The nanobody covered a largely β-sheet surface of a bacterial AraC-type arabinose-binding/dimerisation domain-containing protein, along with a neighbouring short helix and loops. All structures and binding changes described here came from computation, with nothing measured at the bench.

Target: MKKFDLKQIETFGYAERQKNVFYEKPEFKIRIISLEAGEIIPECQMGSYVIFFCLEGKVAVNVNGQNTELGEQQLLVSEPGVYSMKTVEKSRLLGIQVKPIGARVLNEA

Starting nanobody: QVQLAETGGGLVQPGGARTLSCAASESVSSMSSMGWYRQAPGKPRELVAEIFRRGTIAYGDSLKGRFTISRDNAANTVNLQMNNLAPEDTALYYCNAETLEGVFDVDYWGQGTQVTVSS

Here is the predicted structure of the unmutated complex.
Amino acid sequence: MKKFDLKQIETFGYAERQKNVFYEKPEFKIRIISLEAGEIIPECQMGSYVIFFCLEGKVAVNVNGQNTELGEQQLLVSEPGVYSMKTVEKSRLLGIQVKPIGARVLNEA
Amino acid sequence: QVQLAETGGGLVQPGGARTLSCAASESVSSMSSMGWYRQAPGKPRELVAEIFRRGTIAYGDSLKGRFTISRDNAANTVNLQMNNLAPEDTALYYCNAETLEGVFDVDYWGQGTQVTVSS
Repeated sequence: MKKFDLKQIETFGYAERQKNVFYEKPEFKIRIISLEAGEIIPECQMGSYVIFFCLEGKVAVNVNGQNTELGEQQLLVSEPGVYSMKTVEKSRLLGIQVKPIGARVLNEA
Repeated sequence: QVQLAETGGGLVQPGGARTLSCAASESVSSMSSMGWYRQAPGKPRELVAEIFRRGTIAYGDSLKGRFTISRDNAANTVNLQMNNLAPEDTALYYCNAETLEGVFDVDYWGQGTQVTVSS
């Protein structure tokens, strides 16, 4: 059992975002996502389930062409797909990435 | 896009040893993680070993300390040393790499290399 106090986790900007992963296992990863106002995160193809929980601010999230807005205390759960994000204001989110159990099938590249 | 190629598979005697190697088209030191998974006929795919960028290593529960993963930056490979092999280790072994794209990691897989332990 491990307990984290999110207020005590140092956060880094987008350029150093790899440092924001604070717990990782082969099955899942947990990170802080810290974004400045007006930041645009371009599309990426995700093979995992994604959970976003907005801690501060407001983020527009697009998944598979469907746009939604995530504000403080709101949580988004989404299936694998094409993701992008944009902020209007400085935002801080908890991000959880979970690999599909038993569903990963190896394909040619 | 990352391309992965496994080598080192083949037929091995019980109690034997074998090293699998995974070559990557990108620097292995830049990946968020690299690892090995295996799938035996009629069984689900399972974790064998994973090494994270920061050096933390995770092993599958069933390996009983017989397998060791390492990263070789000079050769640009991630290697799996397998010792004391038994028929239950017979499986298709896949290399996996994770790379950071946007705010999350994306998985890449090799085609796999067969390890067969004679019984």

Numbering is sequential along each chain and follows no antibody scheme. At the start, CDR2 lay against the target's Q18 and E24 to P26. CDR3 set V103 and F104 against a hydrophobic patch, while its acidic residues met the target's K29, R31 and K99. All replacements were in the binder.

## Trial 1: positions 53, 98 and 107

The replacements were R to Y at position 53, E to D at 98 and D to E at 107. R53 had hydrogen-bonded to target Q18, E98 had paired with K29 and K99, and D107 with K99. Predicted binding improved, and this became the working design. Y53 packed on Q18, D98 kept its salt bridges, and E107 reached target R104 as well as K99. No replacement could be credited individually.

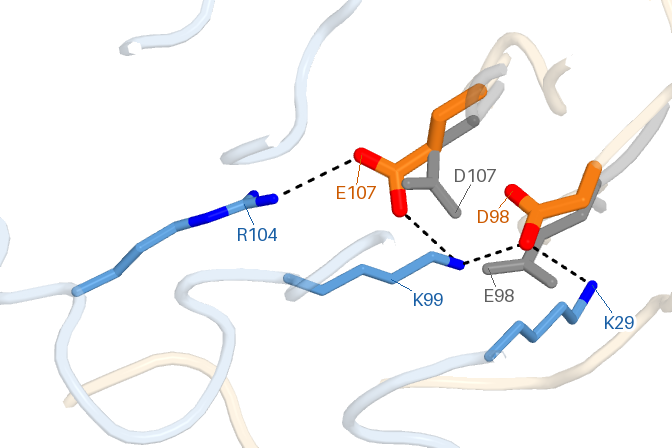
E98D and D107E near target K29, K99 and R104, with old side chains gray, new ones orange and target residues blue. These views use one predicted model apiece and draw its polar contacts as dashes; only those that persist from model to model count as bonds in the text.

## Trial 2: position 100

L to D at position 100 replaced a leucine packed against target R17 and Q18. The thing to know is that it greatly weakened the modelled interaction. D100 gained a salt bridge to R17 and backbone contacts, but these probably did not repay the cost of stripping water from a carboxylate.

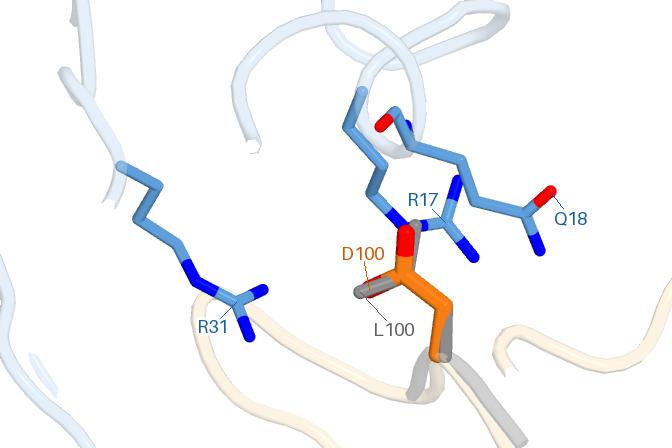
L100D with target R17, Q18 and R31.

## Trial 3: position 50

E to R at position 50 reversed a charge resting on target P26. This made for a worse predicted binder. R50 still touched P26 but sat near target K99, where repulsion was the likely penalty.

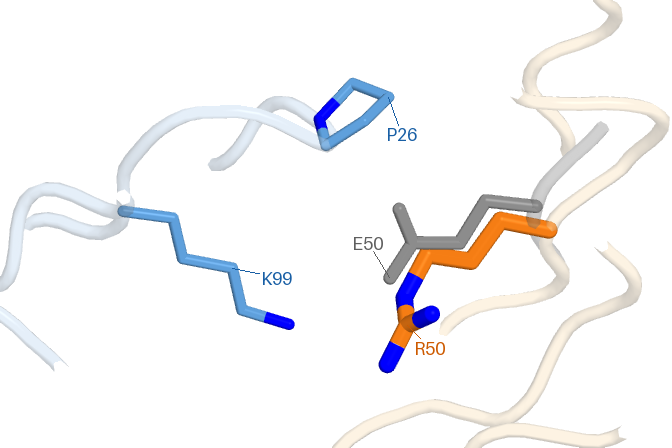
E50R with target P26 and K99.

## Trial 4: position 54

R to D at position 54 removed an arginine hydrogen-bonded to the backbone of target K19. Computed binding was much weaker. The aspartate lost that bond and lay close to target E24, so it probably traded a useful donor for repulsion.

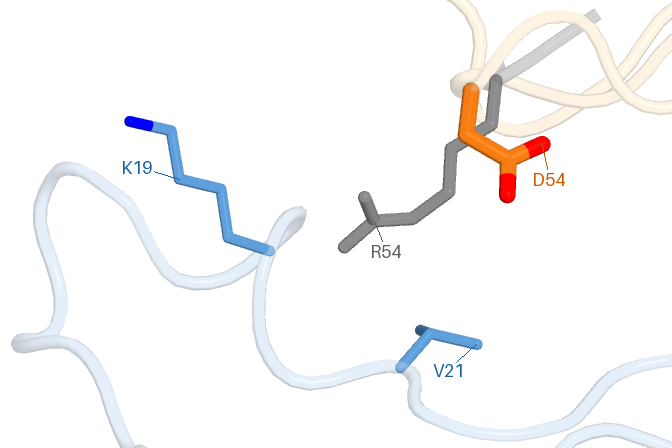
R54D with target K19 and V21.

## Trial 5: positions 33, 52 and 105

This trial combined S to R at position 33, F to Y at 52 and D to E at 105. S33 had hydrogen-bonded to target K29, binder F52 had covered E24 to P26 and K29, and D105 had paired with K29 and R31. Relative to the working design, the predicted association weakened sharply. No reliable pose emerged, so crowding around K29 remained only a guess.

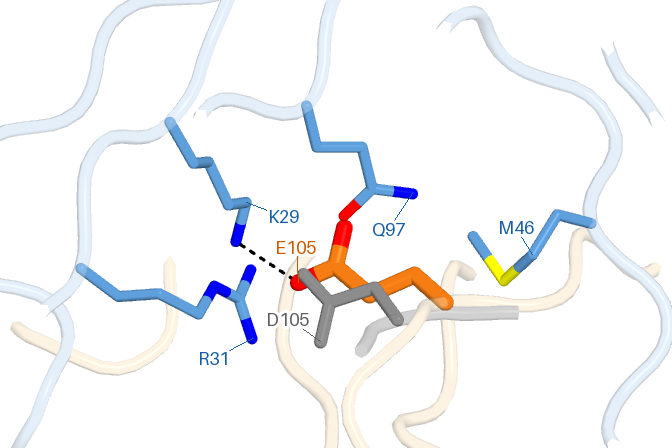
D105E with target K29, R31, M46 and Q97.

## Trial 6: position 32

S to A at position 32 altered a CDR1 residue that only grazed target Q18 and K29. The modelled interaction suffered. Alanine was equally peripheral, and although binder E50 and E107 lost contacts elsewhere, the cause was unclear.

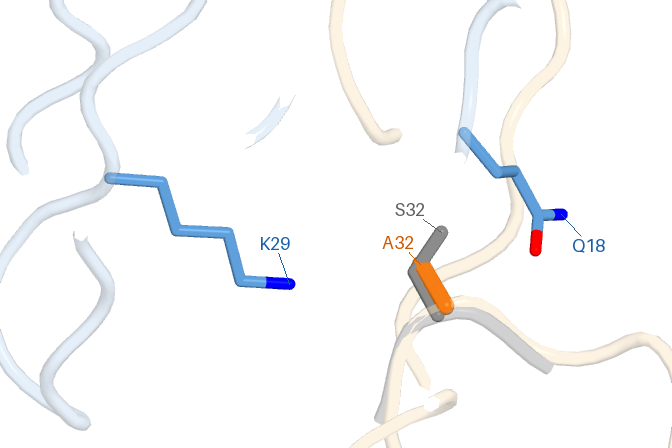
S32A with target Q18 and K29.

## Trial 7: positions 53, 96 and 105

Next came Y to F at position 53, N to D at 96 and D to E at 105. Y53 had rested on target Q18, N96 had brushed K99, and D105 had bridged K29 and R31. Predicted binding declined. F53 and E105 kept the old contacts and D96 paired with K99, while binder E50 left P26. The contacts gave no clear explanation.

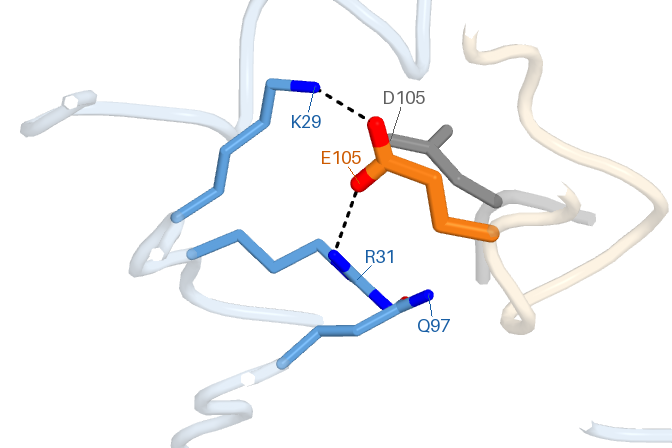
D105E with target K29, R31 and Q97.

## Trial 8: positions 53, 100 and 104

Y to I at position 53 accompanied L to Y at 100 and F to Y at 104. Y53 had touched target Q18, L100 both R17 and Q18, and F104 the patch around M46, V50 and F52. The set severely weakened the predicted interaction. The complex could not be modelled with confidence; the tyrosines may have fitted poorly, but neither was tested alone.

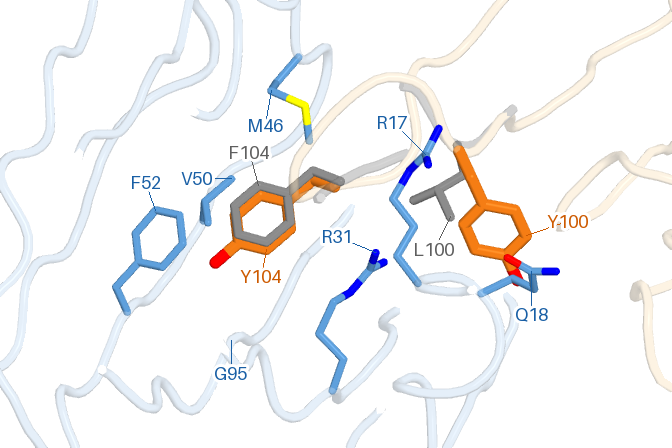
F104Y and L100Y with target R17, Q18, M46, V50 and F52.

## Trial 9: position 52

F to W at position 52 enlarged the ring lying across target E24, K25, P26 and K29. Against the target, this made for a much worse binder in the prediction. No convincing pose remained, suggesting that the indole was too bulky for this site.

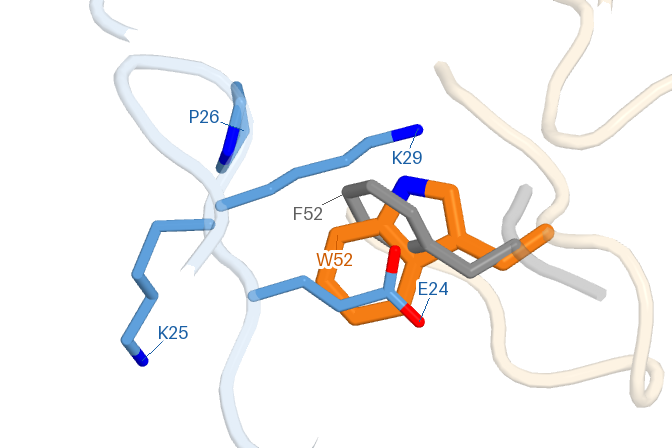
F52W with target E24, K25, P26 and K29.

## Trial 10: positions 54, 98 and 105

The replacements were R to T at position 54, D to G at 98 and D to A at 105. R54 had bonded to the target's K19 backbone, D98 had paired with K29 and K99, and D105 with K29 and R31. Expected binding was far weaker, and the pose was uncertain. Removing so many polar anchors together was a plausible cause.

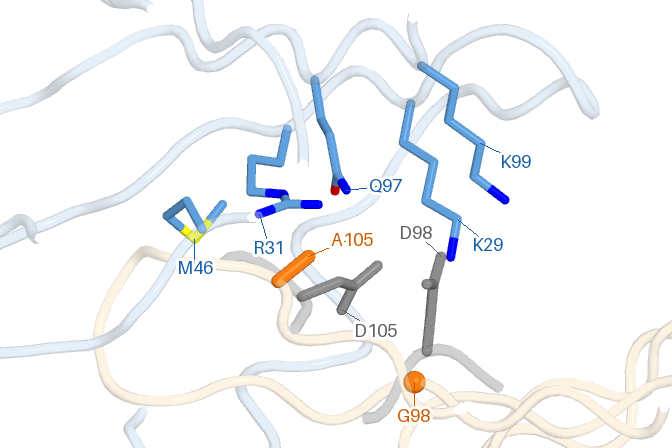
D105A and D98G with target K29, R31, Q97 and K99.

## Trial 11: positions 52, 104 and 106

F to W at positions 52 and 104 came with V to L at 106. The phenylalanines had covered the target's P26 region and hydrophobic patch, respectively, while V106 skimmed C44 and Q45. The computed association weakened greatly, leaving no trustworthy pose. W52 had done as much alone, so little could be learned about the others.

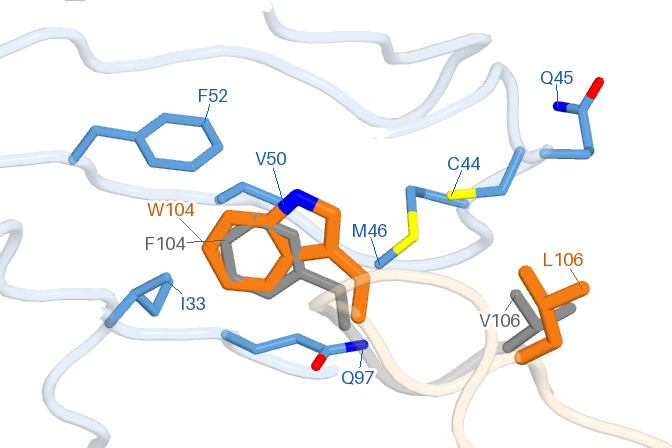
F104W and V106L with target C44, Q45, M46, V50 and F52.

## Trial 12: position 32

S to E at position 32 revisited the serine at the fringe of target Q18 and K29. The predicted interaction suffered. E32 hydrogen-bonded to Q18, but binder S33 lost its bond to K29. Given the alanine result, a small hydroxyl side chain seemed to suit this spot.

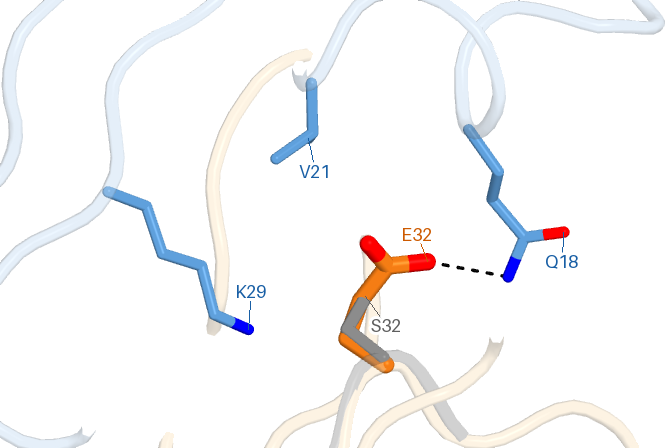
S32E with target Q18, V21 and K29.

## Trial 13: positions 30, 53 and 105

This trial joined S to T at position 30, Y to G at 53 and D to S at 105. S30's backbone and Y53's side chain had met target Q18, and D105 had paired with K29 and R31. Modelled binding worsened. The pose shifted, T30 and G53 hardly reached Q18, and S105 offered hydrogen bonds to R31 and Q97 in place of salt bridges. Any of these losses could have contributed.

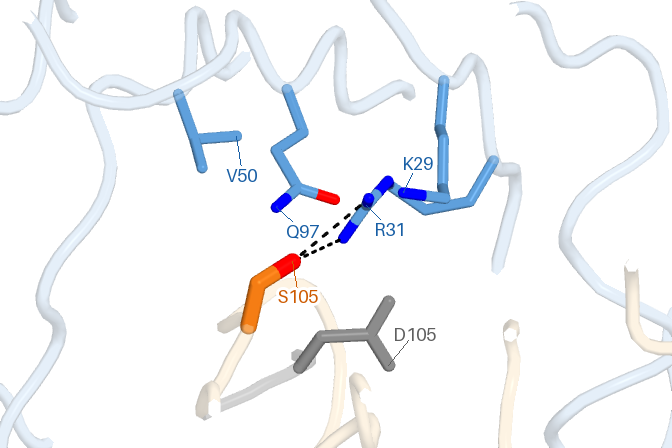
D105S with target K29, R31, V50 and Q97.

## Trial 14: position 100

L to I at position 100 reshaped the side chain lying on target R17 and Q18. It greatly strengthened the predicted interaction, and the variant became the working design. I100 kept the packing and took over from binder G102 a backbone hydrogen bond to R17, while binder S32 reached K29. D100 had made that backbone bond too, so the gain more likely reflected a nonpolar, β-branched side chain steadying the loop.

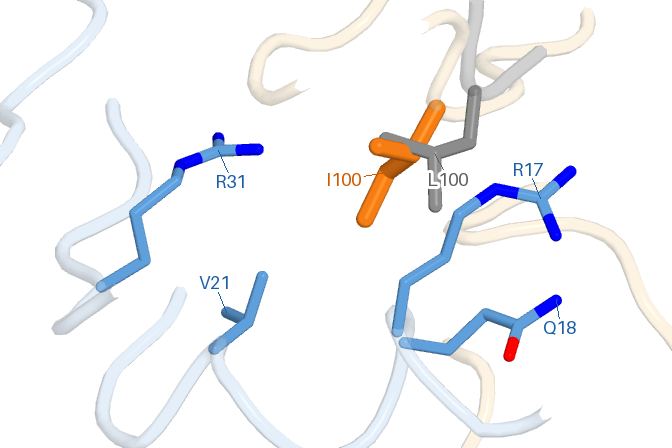
L100I with target R17, Q18, V21 and R31.

## Trial 15: positions 30, 98 and 102

S to Q at position 30 came with D to P at 98 and G to R at 102. S30's backbone had bonded to target Q18, D98 had bridged K29 and K99, and G102 had lightly touched Y14, R17 and I41. The result was a far worse predicted binder. In a shifted pose, R102 packed on Y14 and I41 and paired with E39, but P98 held no stable contact. Lost salt bridges or a distorted loop may have outweighed the gains.

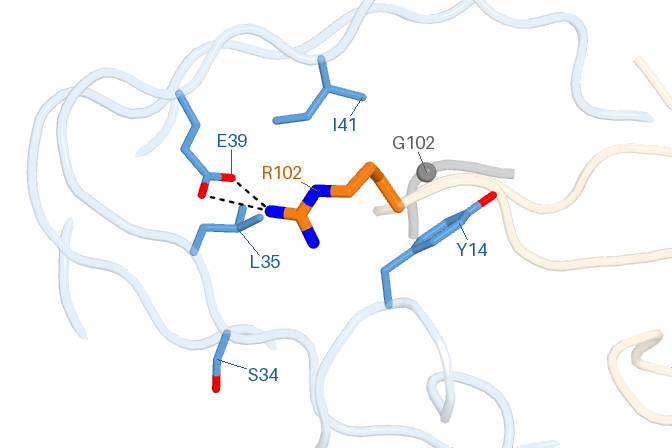
G102R with target Y14, E39 and I41.

## Trial 16: position 104

F to V at position 104 shrank the residue packed on target R31, M46, V50, F52 and Q97. Predicted binding was about the same, and phenylalanine was retained. V104 kept M46, V50 and F52 and added Y83, while binder V103 also reached target F52. A smaller hydrophobic residue apparently sufficed.

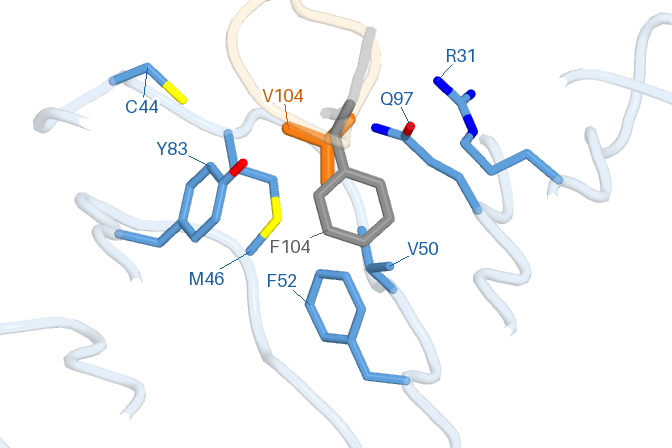
F104V with target R31, M46, V50, F52 and Y83.

## Trial 17: position 57

I to L at position 57 changed a CDR2 residue with no persistent target contact. This did not appreciably alter the computed association, and isoleucine stayed. Leucine likewise made no steady contact, which probably explained the indifference.

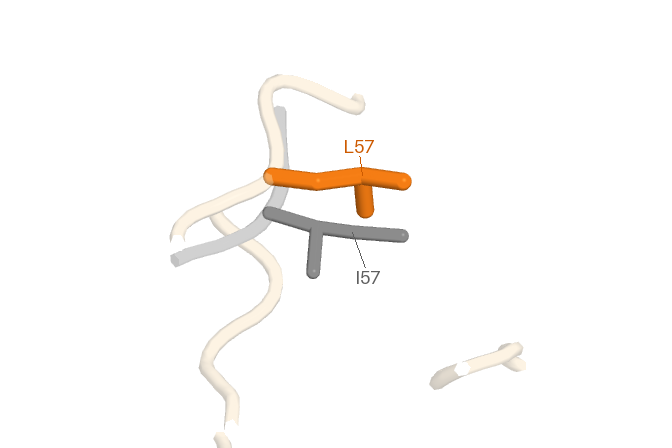
I57L, with no target residue close enough to be drawn.

## Trial 18: position 107

E to H at position 107 removed a salt bridge to target K99. The predicted interaction benefited, and the variant became the working design. H107 packed on G47, K99 and P100 and hydrogen-bonded to S48, while the binder's framework Y37 engaged K99 and I101, and its R45 bonded to I101's backbone. With binder D98 already serving K99, a polar ring was probably more useful than another acid.

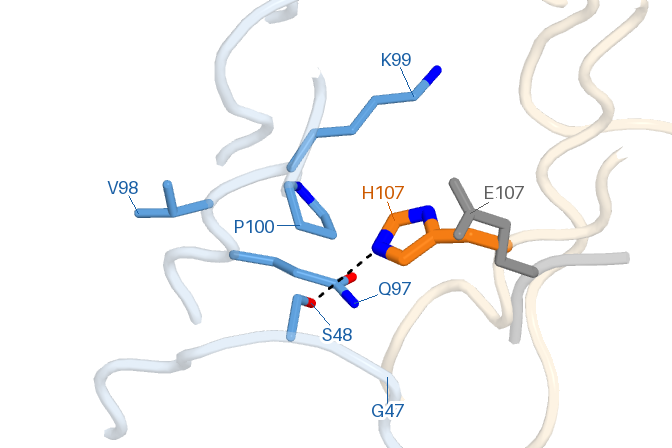
E107H with target G47, S48, K99 and P100.

## Trial 19: positions 53, 58 and 105

The replacements were Y to H at position 53, A to T at 58 and D to N at 105. Y53 had packed on target Q18 and A58 on P26, while D105 had paired with K29 and bonded through its backbone to Q97. Predicted binding fell steeply. With no dependable pose, lost charge and crowding at P26 were both possible causes.

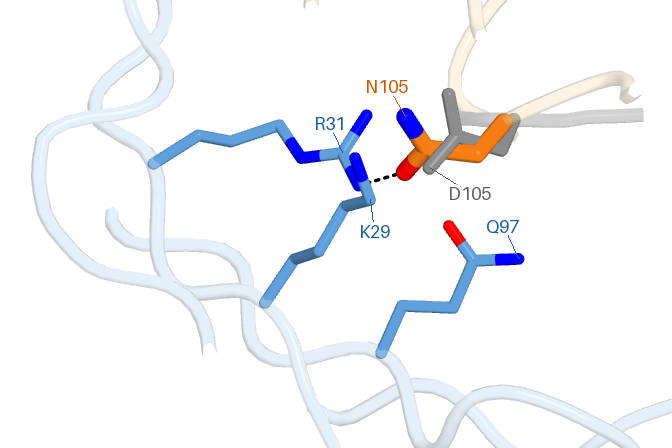
D105N with target K29, R31 and Q97.

## The resulting design

The best design came from trial 18, carrying Y53, D98, I100 and H107 in place of the starting residues. Its predicted binding was far better than at the start, and its interface was modelled confidently.

Final nanobody: QVQLAETGGGLVQPGGARTLSCAASESVSSMSSMGWYRQAPGKPRELVAEIFYRGTIAYGDSLKGRFTISRDNAANTVNLQMNNLAPEDTALYYCNADTIEGVFDVHYWGQGTQVTVSS

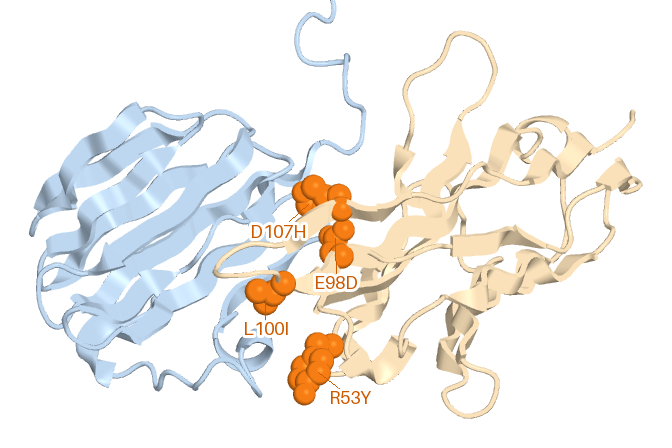
The final complex, target pale blue and binder pale orange, with side chains that differ from the start as orange spheres.

## What the target wants

The predictions favored nonpolar contacts framed by well-placed charges. On the binder, that meant isoleucine at 100 against target R17 and Q18, phenylalanine at 52 over P26, and phenylalanine or valine at 104 on the M46, V50 and F52 patch. Binder R54 supplied hydrogen bonds to the target backbone, and H107 suited the edge formed by G47, S48 and P100. The target's K29 and K99 were met by binder E50, D98 and D105, with serines 32 and 33 nearby, although 98 and 105, like Y53, were only ever changed alongside other positions.

The predictions argued against aspartate at 54 or 100, arginine at 50, tryptophan at 52, and alanine or glutamate at 32. A new salt bridge was no guarantee of better predicted binding, and the clearest gains came from changes in side-chain shape and packing.